Nanobody variants against a DUF402 domain-containing protein

The starting design was a 116-residue nanobody that sat against a largely aromatic patch on a DUF402 domain-containing protein. All structures and binding effects described here were computed, and none was measured experimentally.

Target sequence: MRQRLIDRAKRALIRRLRTRYEMIQPIPTQGMFNFRCHENCVQYVRDRPGERLGIVETIYVDGDFPILHYLVHDLAAGTYREVTLGWLAPQHEYYLIRPVHPSDFDRIHAEFSRARADWAEEFVGWFGRAVLRIKPEDVL

Starting nanobody: QLQLVESGGGLVQAGGSMRLSCAASGSVGYYMDGWHRQAPGKQRELVAAIYSDSTGADDSVKGRFTISRDNTKNTVYLQMNSLKVEDTAVYYCARSDARGGGGFYWGQGTQVTVSS

Folding the sequences together gives this model.
């Protein structure tokens, strides 16, 4: 029961991405041996105050797995920089969701956690969350 | 709780081969896995990494060392060929979780000693 609801939520999320969101291809820029992408992006932007840089929420798809993942937005070039995975990054199926507001940078982990929870809540109803204890990280 | 256990280290003559294993216990997830090494008096350095279908290796070992993963055994391997005395180090496996609460995990290390 629990795993079937998780798998259904993942498939529904992926279908939503493929039908309603813009697919982008980030430029591999740097690699980190960690997946704190949201923190990596904030550090990258703050290290480069002379560049016009923002942060965007994306979800990439690897097989049957959607992954919430933040990228740096090069506002001048209109391109996206992968500053976490580098050359290990998937080169396809990144879906652009929304910009991350600069006021959230000081609390970026809380913002990342909120975004993950919001996505999971849309695809996992009250029964799955409260009774089956499905957590946001089970979905994305 | 995720635990990483290295095995396969030991003494080997230069020119020889050795395969390191890193068995993971705990739940299945999406991970970047890697092997690092630390020689006496040096900083720990990334040797090779694997994520999804992509792999990479440091230039000093490229062509000699190959990282691979068997997801059915939840185990990561480092095949080391054409070993040199300079490869002598403690080798550590590491795992970074792309999902969940974002864990970064180290094994305890296994000694590899290459004699001339």
């Amino acid at each position: 029961m629990r795993q079937r609801l998780i798998d259904r939520a993942k498939r529904a999320l992926i279908r939503r991405l493929r039908t309603r969101y813009e697919m982008i291809q980030p430029i591999p820029t740097q690699g980190m041996f960690n997946f704190r992408c949201h923190e990596n992006c904030v550090q990258y932007v703050r290290d480069r105050p002379g560049e016009r840089l923002g942060i965007v929420e994306t979800i990439y798809v690897d097989g049957d797995f959607p992954i919430l993942h933040y990228l740096v937005h090069d506002l001048a070039a209109g391109t996206y920089r992968e500053v976490t995975l580098g050359w290990l990054a998937p080169q396809h199926e990144y879906y652009l969701i929304r910009p991350v507001h600069p006021s959230d940078f000081d609390r970026i982990h809380a913002e990342f956690s909120r975004a993950r929870a919001d996505w999971a809540e849309e695809f996992v109803g009250w029964f799955g969350r409260a009774v089956l204890r499905i957590k946001p990280e089970d979905v994305l | 709780q995720l635990q990483l256990v290295e095995s396969g280290g030991g003494l080997v003559q230069a020119g020889g081969s050795m395969r390191l294993s890193c068995a993971a216990s705990g739940s299945v997830g999406y991970y970047m896995d890697g092997w690092h090494r630390q020689a006496p008096g040096k900083q720990r350095e990334l040797v090779a990494a694997i994520y999804s279908d992509s792999t990479g290796a440091d230039d000093s070992v490229k062509g000699r060392f190959t990282i691979s993963r068997d997801n059915t055994k939840n185990t990561v391997y480092l095949q080391m060929n054409s070993l040199k005395v300079e490869d002598t180090a403690v080798y550590y496996c590491a795992r970074s979780d792309a999902r969940g609460g974002g864990g970064f995990y180290w094994g305890q290390g296994t000694q590899v000693t290459v004699s001339s």

Residues are numbered sequentially along each chain, without an antibody numbering scheme. Target F33, in a loop, was surrounded by binder M32, H36, L46, A94, S96 and F104, while nearby target F35 met binder M32, Y51 and A98. In CDR1, Y30 lay against the target's strand residues D62, F65 and I67. In CDR2, Y51 and S52 hydrogen-bonded to target Y60 and D62, respectively. Each candidate was made from the current lead and compared with it.

1. A57Y+F104E changed a CDR2 alanine with no steady target contact and a CDR3 phenylalanine that rested on target F33. The candidate ranked better and became the current lead. E104 formed a salt bridge with target R36 and Y57 grazed target W87, although binder S96, G100 and G101 lost hydrogen bonds. The new charge pair is a plausible source of the gain, but neither mutation was tested alone.

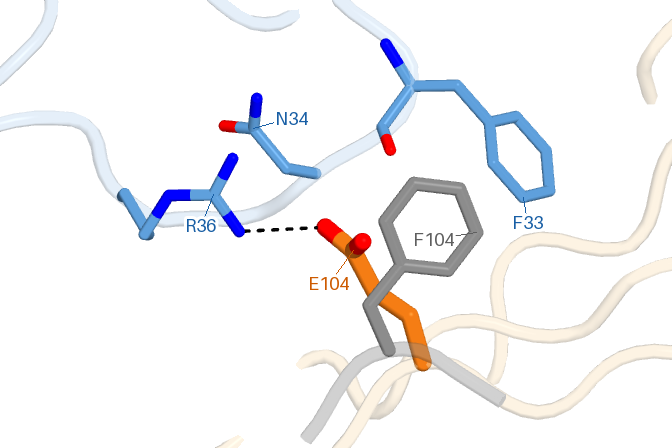
F104E beside target F33, N34 and R36, with the old side chain in gray, the new one in orange and target residues in blue. Only one of the repeated predictions is pictured each time, with dashes for its possible hydrogen bonds; only those that persist from model to model count as bonds in the text.

2. M32W+R99E replaced the CDR1 methionine lying against target F33, F35 and L88, and a CDR3 arginine near the like-charged target K10. Computed binding went down sharply, and the nanobody could not be placed reliably. The tryptophan may have been too bulky, masking any benefit from the charge reversal.

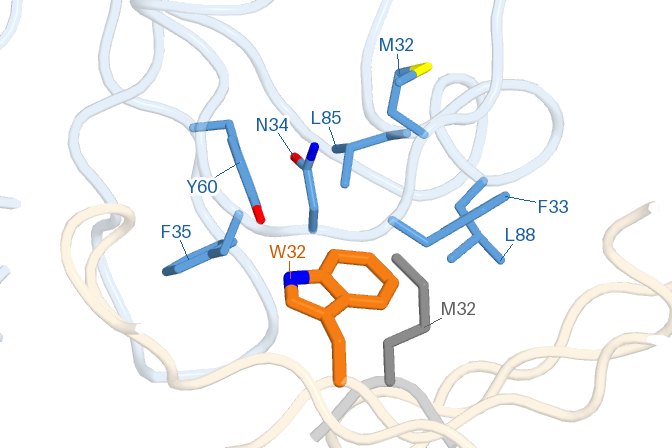
Binder M32W with target F33, F35, Y60, L85 and L88.

3. A49R+S96D altered a CDR2 alanine touching target F33 and a CDR3 serine touching target F35. This pair ranked far worse. No dependable binding geometry emerged, possibly because charged groups are costly to bury against phenylalanine rings.

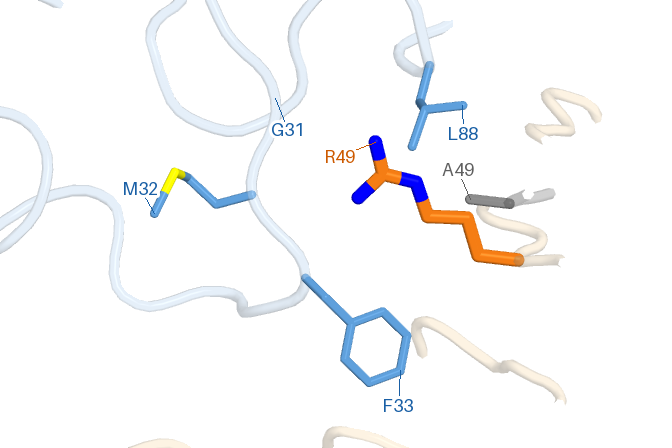
Binder A49R near target F33 and L88.

4. M32Y+S96T changed the methionine contacting target F33, F35 and L88 along with the serine beside target F35. The mutations were predicted to destabilize the complex severely, leaving its arrangement uncertain. A rigid ring may fit poorly where flexible methionine sat, though the threonine could also have contributed.

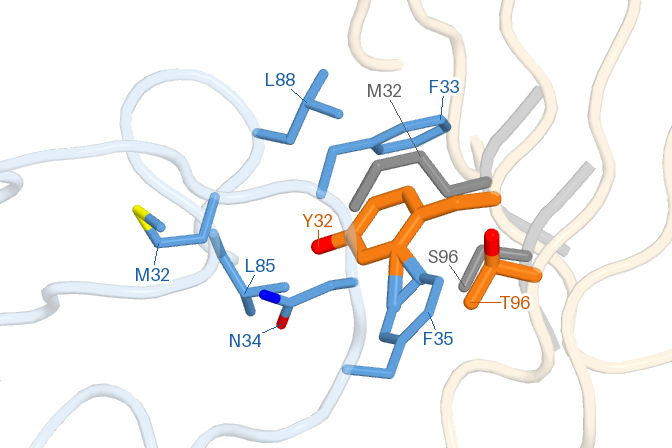
Binder M32Y+S96T with target F33, N34, F35, L85 and L88.

5. Y51I+S96R replaced the CDR2 tyrosine that touched target F35, L85 and P90 and hydrogen-bonded to Y60, plus the serine next to target F35. Predicted affinity was about the same, and the current lead was kept. The nanobody shifted, with I51 against target F35 and L88, and R96 against both phenylalanines and bonded to the F33 backbone. Binder R99 gained contacts, while H36 and A94 left target F33 and S54 left target L88. These gains and losses may have cancelled.

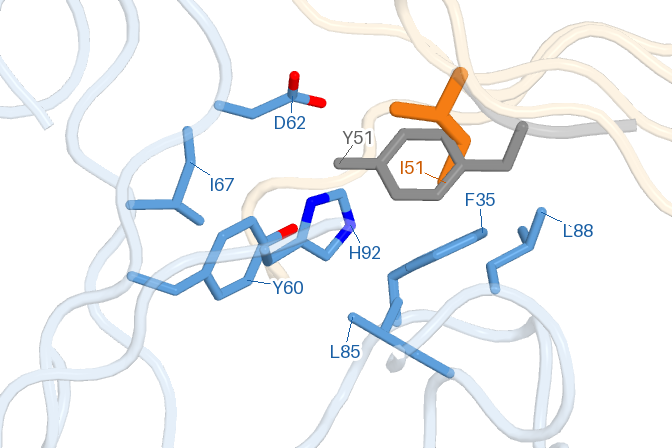
Binder Y51I among target F35, Y60, L85, L88 and H92.

6. S52H+R99V exchanged the CDR2 serine that hydrogen-bonded to target D62 and the arginine near target K10. The modelled interaction got much weaker, with no trustworthy placement to inspect. Histidine may have crowded the approach to D62, but losing the arginine is another possible cause.

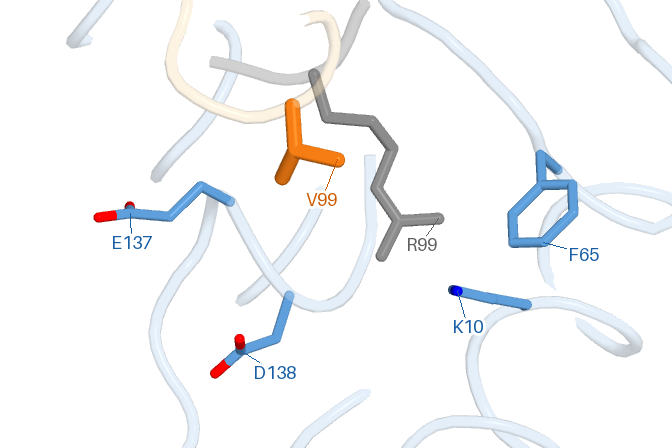
Binder R99V with target K10, F65, E137 and D138.

7. M32V+D97L shortened the methionine lying on target F33, F35 and L88 and replaced a CDR3 aspartate that only brushed F35. Predicted affinity decreased greatly, and the contacts could not be assigned. Short, branched valine may not reach across the surface that methionine covered, although its effect was not isolated.

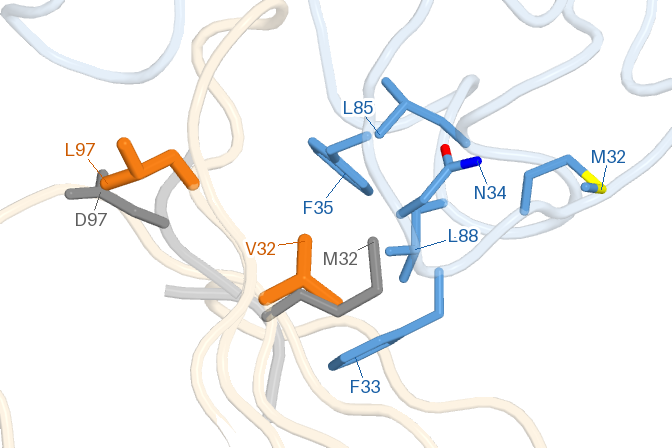
Binder M32V+D97L near target F33, F35 and L88.

8. M32W, on its own, put tryptophan in place of the methionine touching target F33, F35 and L88. It ranked far worse and gave no reliable complex. This mutation was therefore enough to cause a loss like that of candidate 2, probably because the large indole ring did not fit.

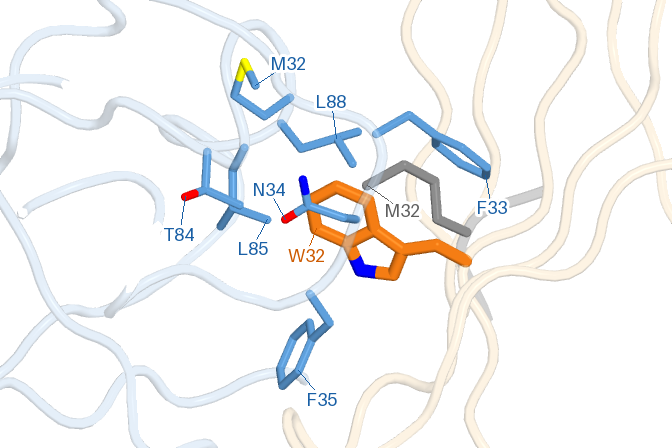
The single mutation M32W with target F33, F35, T84, L85 and L88.

9. G56N+R95W changed two lightly contacting residues, a CDR2 glycine near target W87 and L88 and a CDR3 arginine near target F33. Computed binding fell steeply, and the nanobody's position became uncertain. Such faint original contacts do not explain the loss, which might reflect altered loop shapes.

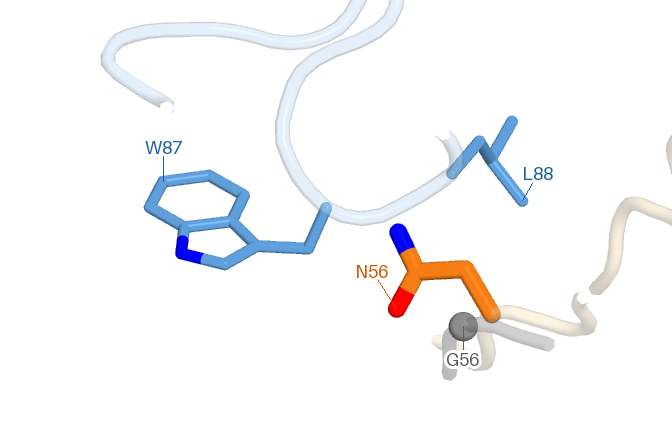
Binder G56N beside target W87 and L88.

10. G34W+A94D enlarged a CDR1 glycine that skimmed target F33 and a CDR3 alanine that pressed against it. The result ranked far worse, without a credible bound arrangement. Added bulk, buried charge or both probably disrupted the space that received F33.

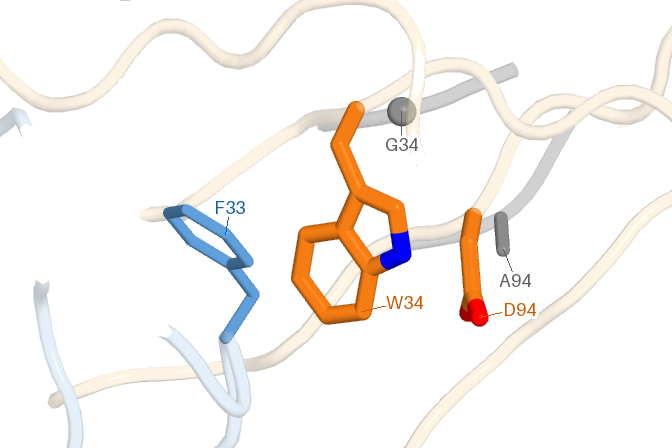
Binder G34W+A94D around target F33.

11. D97S removed the charge from the CDR3 aspartate at the edge of target F35. Computed binding was essentially unchanged, and the mutation was not carried forward. Serine made the same marginal contact, suggesting that the carboxylate mattered little.

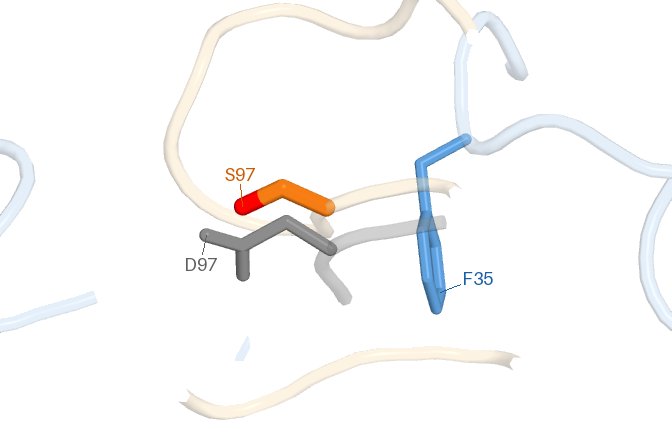
Binder D97S next to target F35.

12. M32L+S54G replaced the methionine on target F33, F35 and L88 and a CDR2 serine that also touched L88. The modelled interaction got weaker. L32 kept both phenylalanines, but neither new residue held L88, and G54 only grazed target Q91. Binder Y51 lost its contact with F35 and its bond to Y60. Target D62 now bonded to the backbone of binder S52 and D53, close to the negative D53 side chain. Poorer packing and charge repulsion may both have played a part.

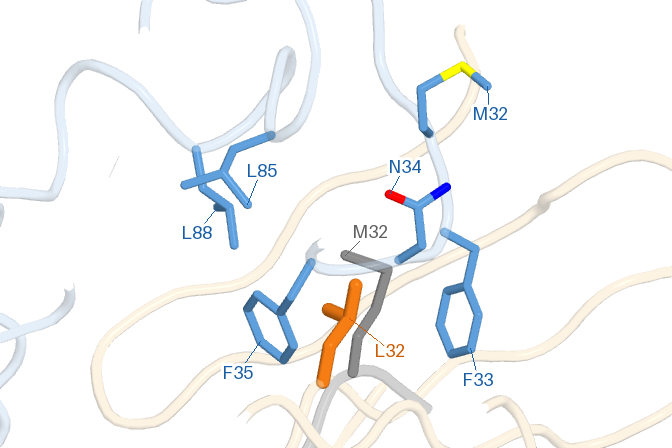
Binder M32L with target F33, N34, F35 and L88.

13. Y51L substituted leucine for the tyrosine that contacted target F35, L85 and P90 and hydrogen-bonded to Y60. Predicted affinity increased greatly, making this the current lead. L51 settled against target F35, L85 and L88, while binder Y30 gained packing with F35 and Y60 and took over the hydrogen bond to Y60. The smaller residue apparently preserved hydrophobic contact while making room for Y30. Isoleucine had brought no such gain in candidate 5, but it branches differently and was paired with S96R.

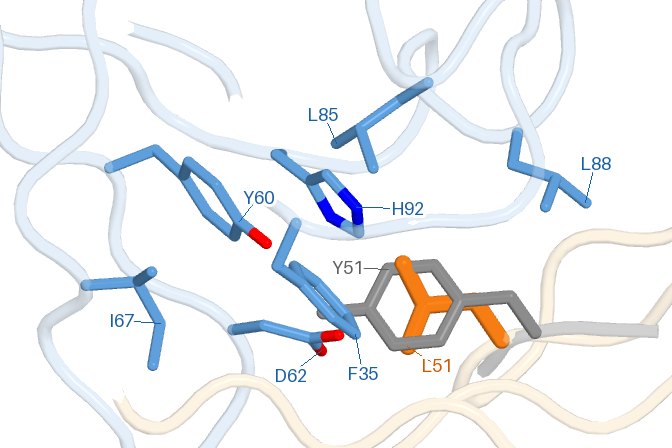
Binder Y51L among target F35, Y60, L85, L88 and H92.

14. D53S+D97V replaced two aspartates with only glancing contacts, one in CDR2 near target Q91 and one in CDR3 near target F35. The pair was predicted to stabilize the complex and was carried into the current lead. S53 bonded to target D62 through both backbone and side chain, whereas V97 remained peripheral. Binder M32, A49 and L51 gained contacts with target N34, W87 and H92, respectively, though S52 lost its side-chain bond to D62 and S54 left L88. A neutral hydrogen-bond donor probably suits acidic D62 better than another acid does, but a contribution from valine cannot be excluded.

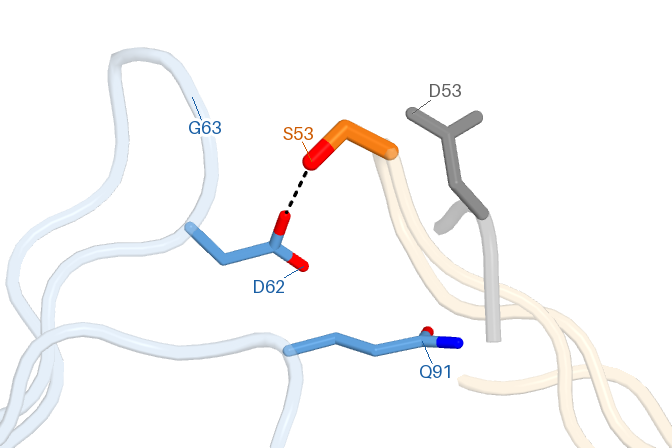
Binder D53S with target D62, G63 and Q91.

15. S52T+D58K changed two CDR2 residues, a serine that touched target F65 and bonded to D62 through its backbone, and an aspartate just reaching target W87. Computed binding went down by a wide margin. T52 kept the serine's contacts, K58 lay against W87, and binder S53 and S54 added bonds to D62. However, binder Y30 lost its packing with target F35 and Y60 and its bond to Y60. That loss may have outweighed the additions, though which mutation caused it is unclear.

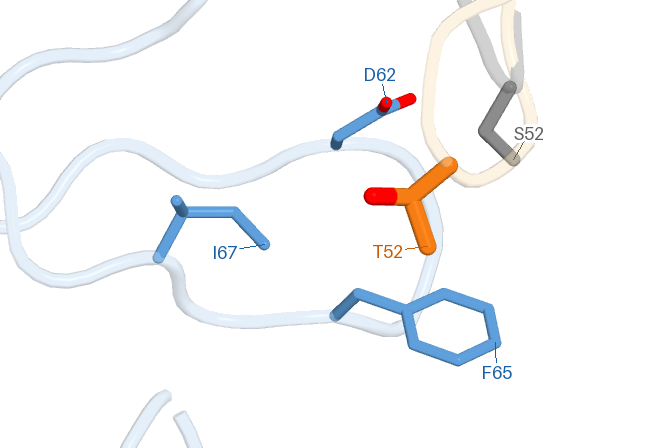
Binder S52T beside target D62, F65 and I67.

16. Y57P+S96T altered the CDR2 tyrosine that brushed target W87 and the CDR3 serine against target F33 and F35. The candidate ranked worse. T96 retained both phenylalanines and binder R99 gained a bond to the target E137 backbone, but P57 made no steady contact. Binder M32 left target N34, A49 left target W87, and S52 lost its backbone bond to target D62. Proline may have distorted CDR2, although threonine, present in both this candidate and candidate 4, could share responsibility.

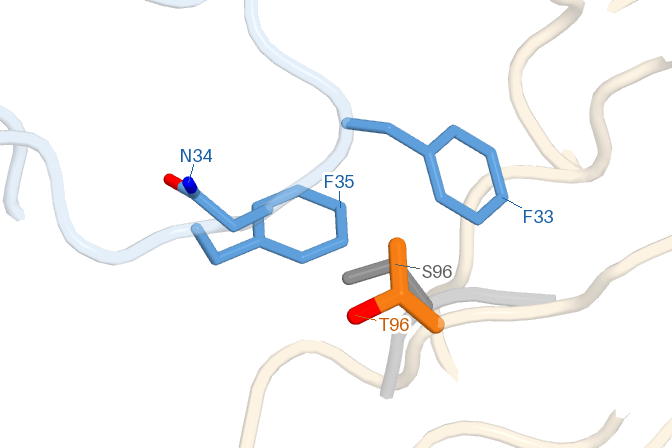
Binder S96T with target F33, N34 and F35.

Candidate 14 was the best overall, carrying Y51L+D53S+A57Y+D97V+F104E. It ranked far better than the starting design, and its interface was predicted with confidence.

Final nanobody: QLQLVESGGGLVQAGGSMRLSCAASGSVGYYMDGWHRQAPGKQRELVAAILSSSTGYDDSVKGRFTISRDNTKNTVYLQMNSLKVEDTAVYYCARSVARGGGGEYWGQGTQVTVSS

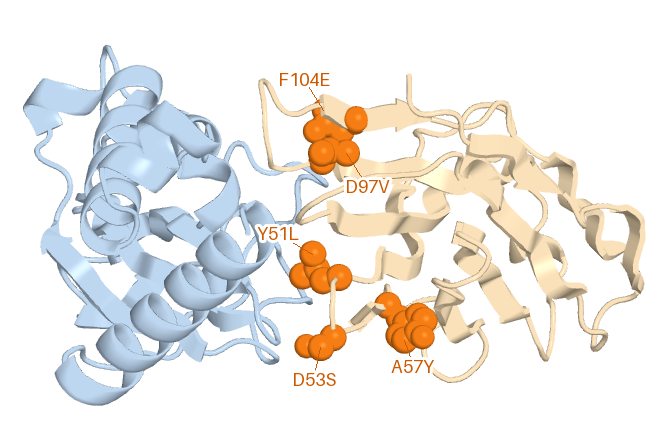
The whole final complex, with the target in pale blue, the binder in pale orange and side chains that differ from the start as orange spheres.

The predictions favor a close, mostly uncharged fit around target F33 and F35, supplied by binder M32, H36, L46, L51, A94, S96 and A98. Leucine at binder position 51 has the clearest support, probably because it lets Y30 reach target F35 and Y60. Methionine is preferred at binder position 32, where every candidate with a replacement ranked worse, although only tryptophan was tested alone.

Around that center, the predictions favor small polar residues at binder positions 52 to 54, facing target D62 and Q91, and an acid at 104, facing target R36. These preferences rest on paired mutations. Binder R99 formed a salt bridge with target D138 in the final model, while position 97 accepted aspartate, serine or valine. The results argue against aromatic bulk at binder position 32 and, less directly, against bulk or charge at 34, 49 and 94, proline at 57, and changes that pull Y30 away from target Y60.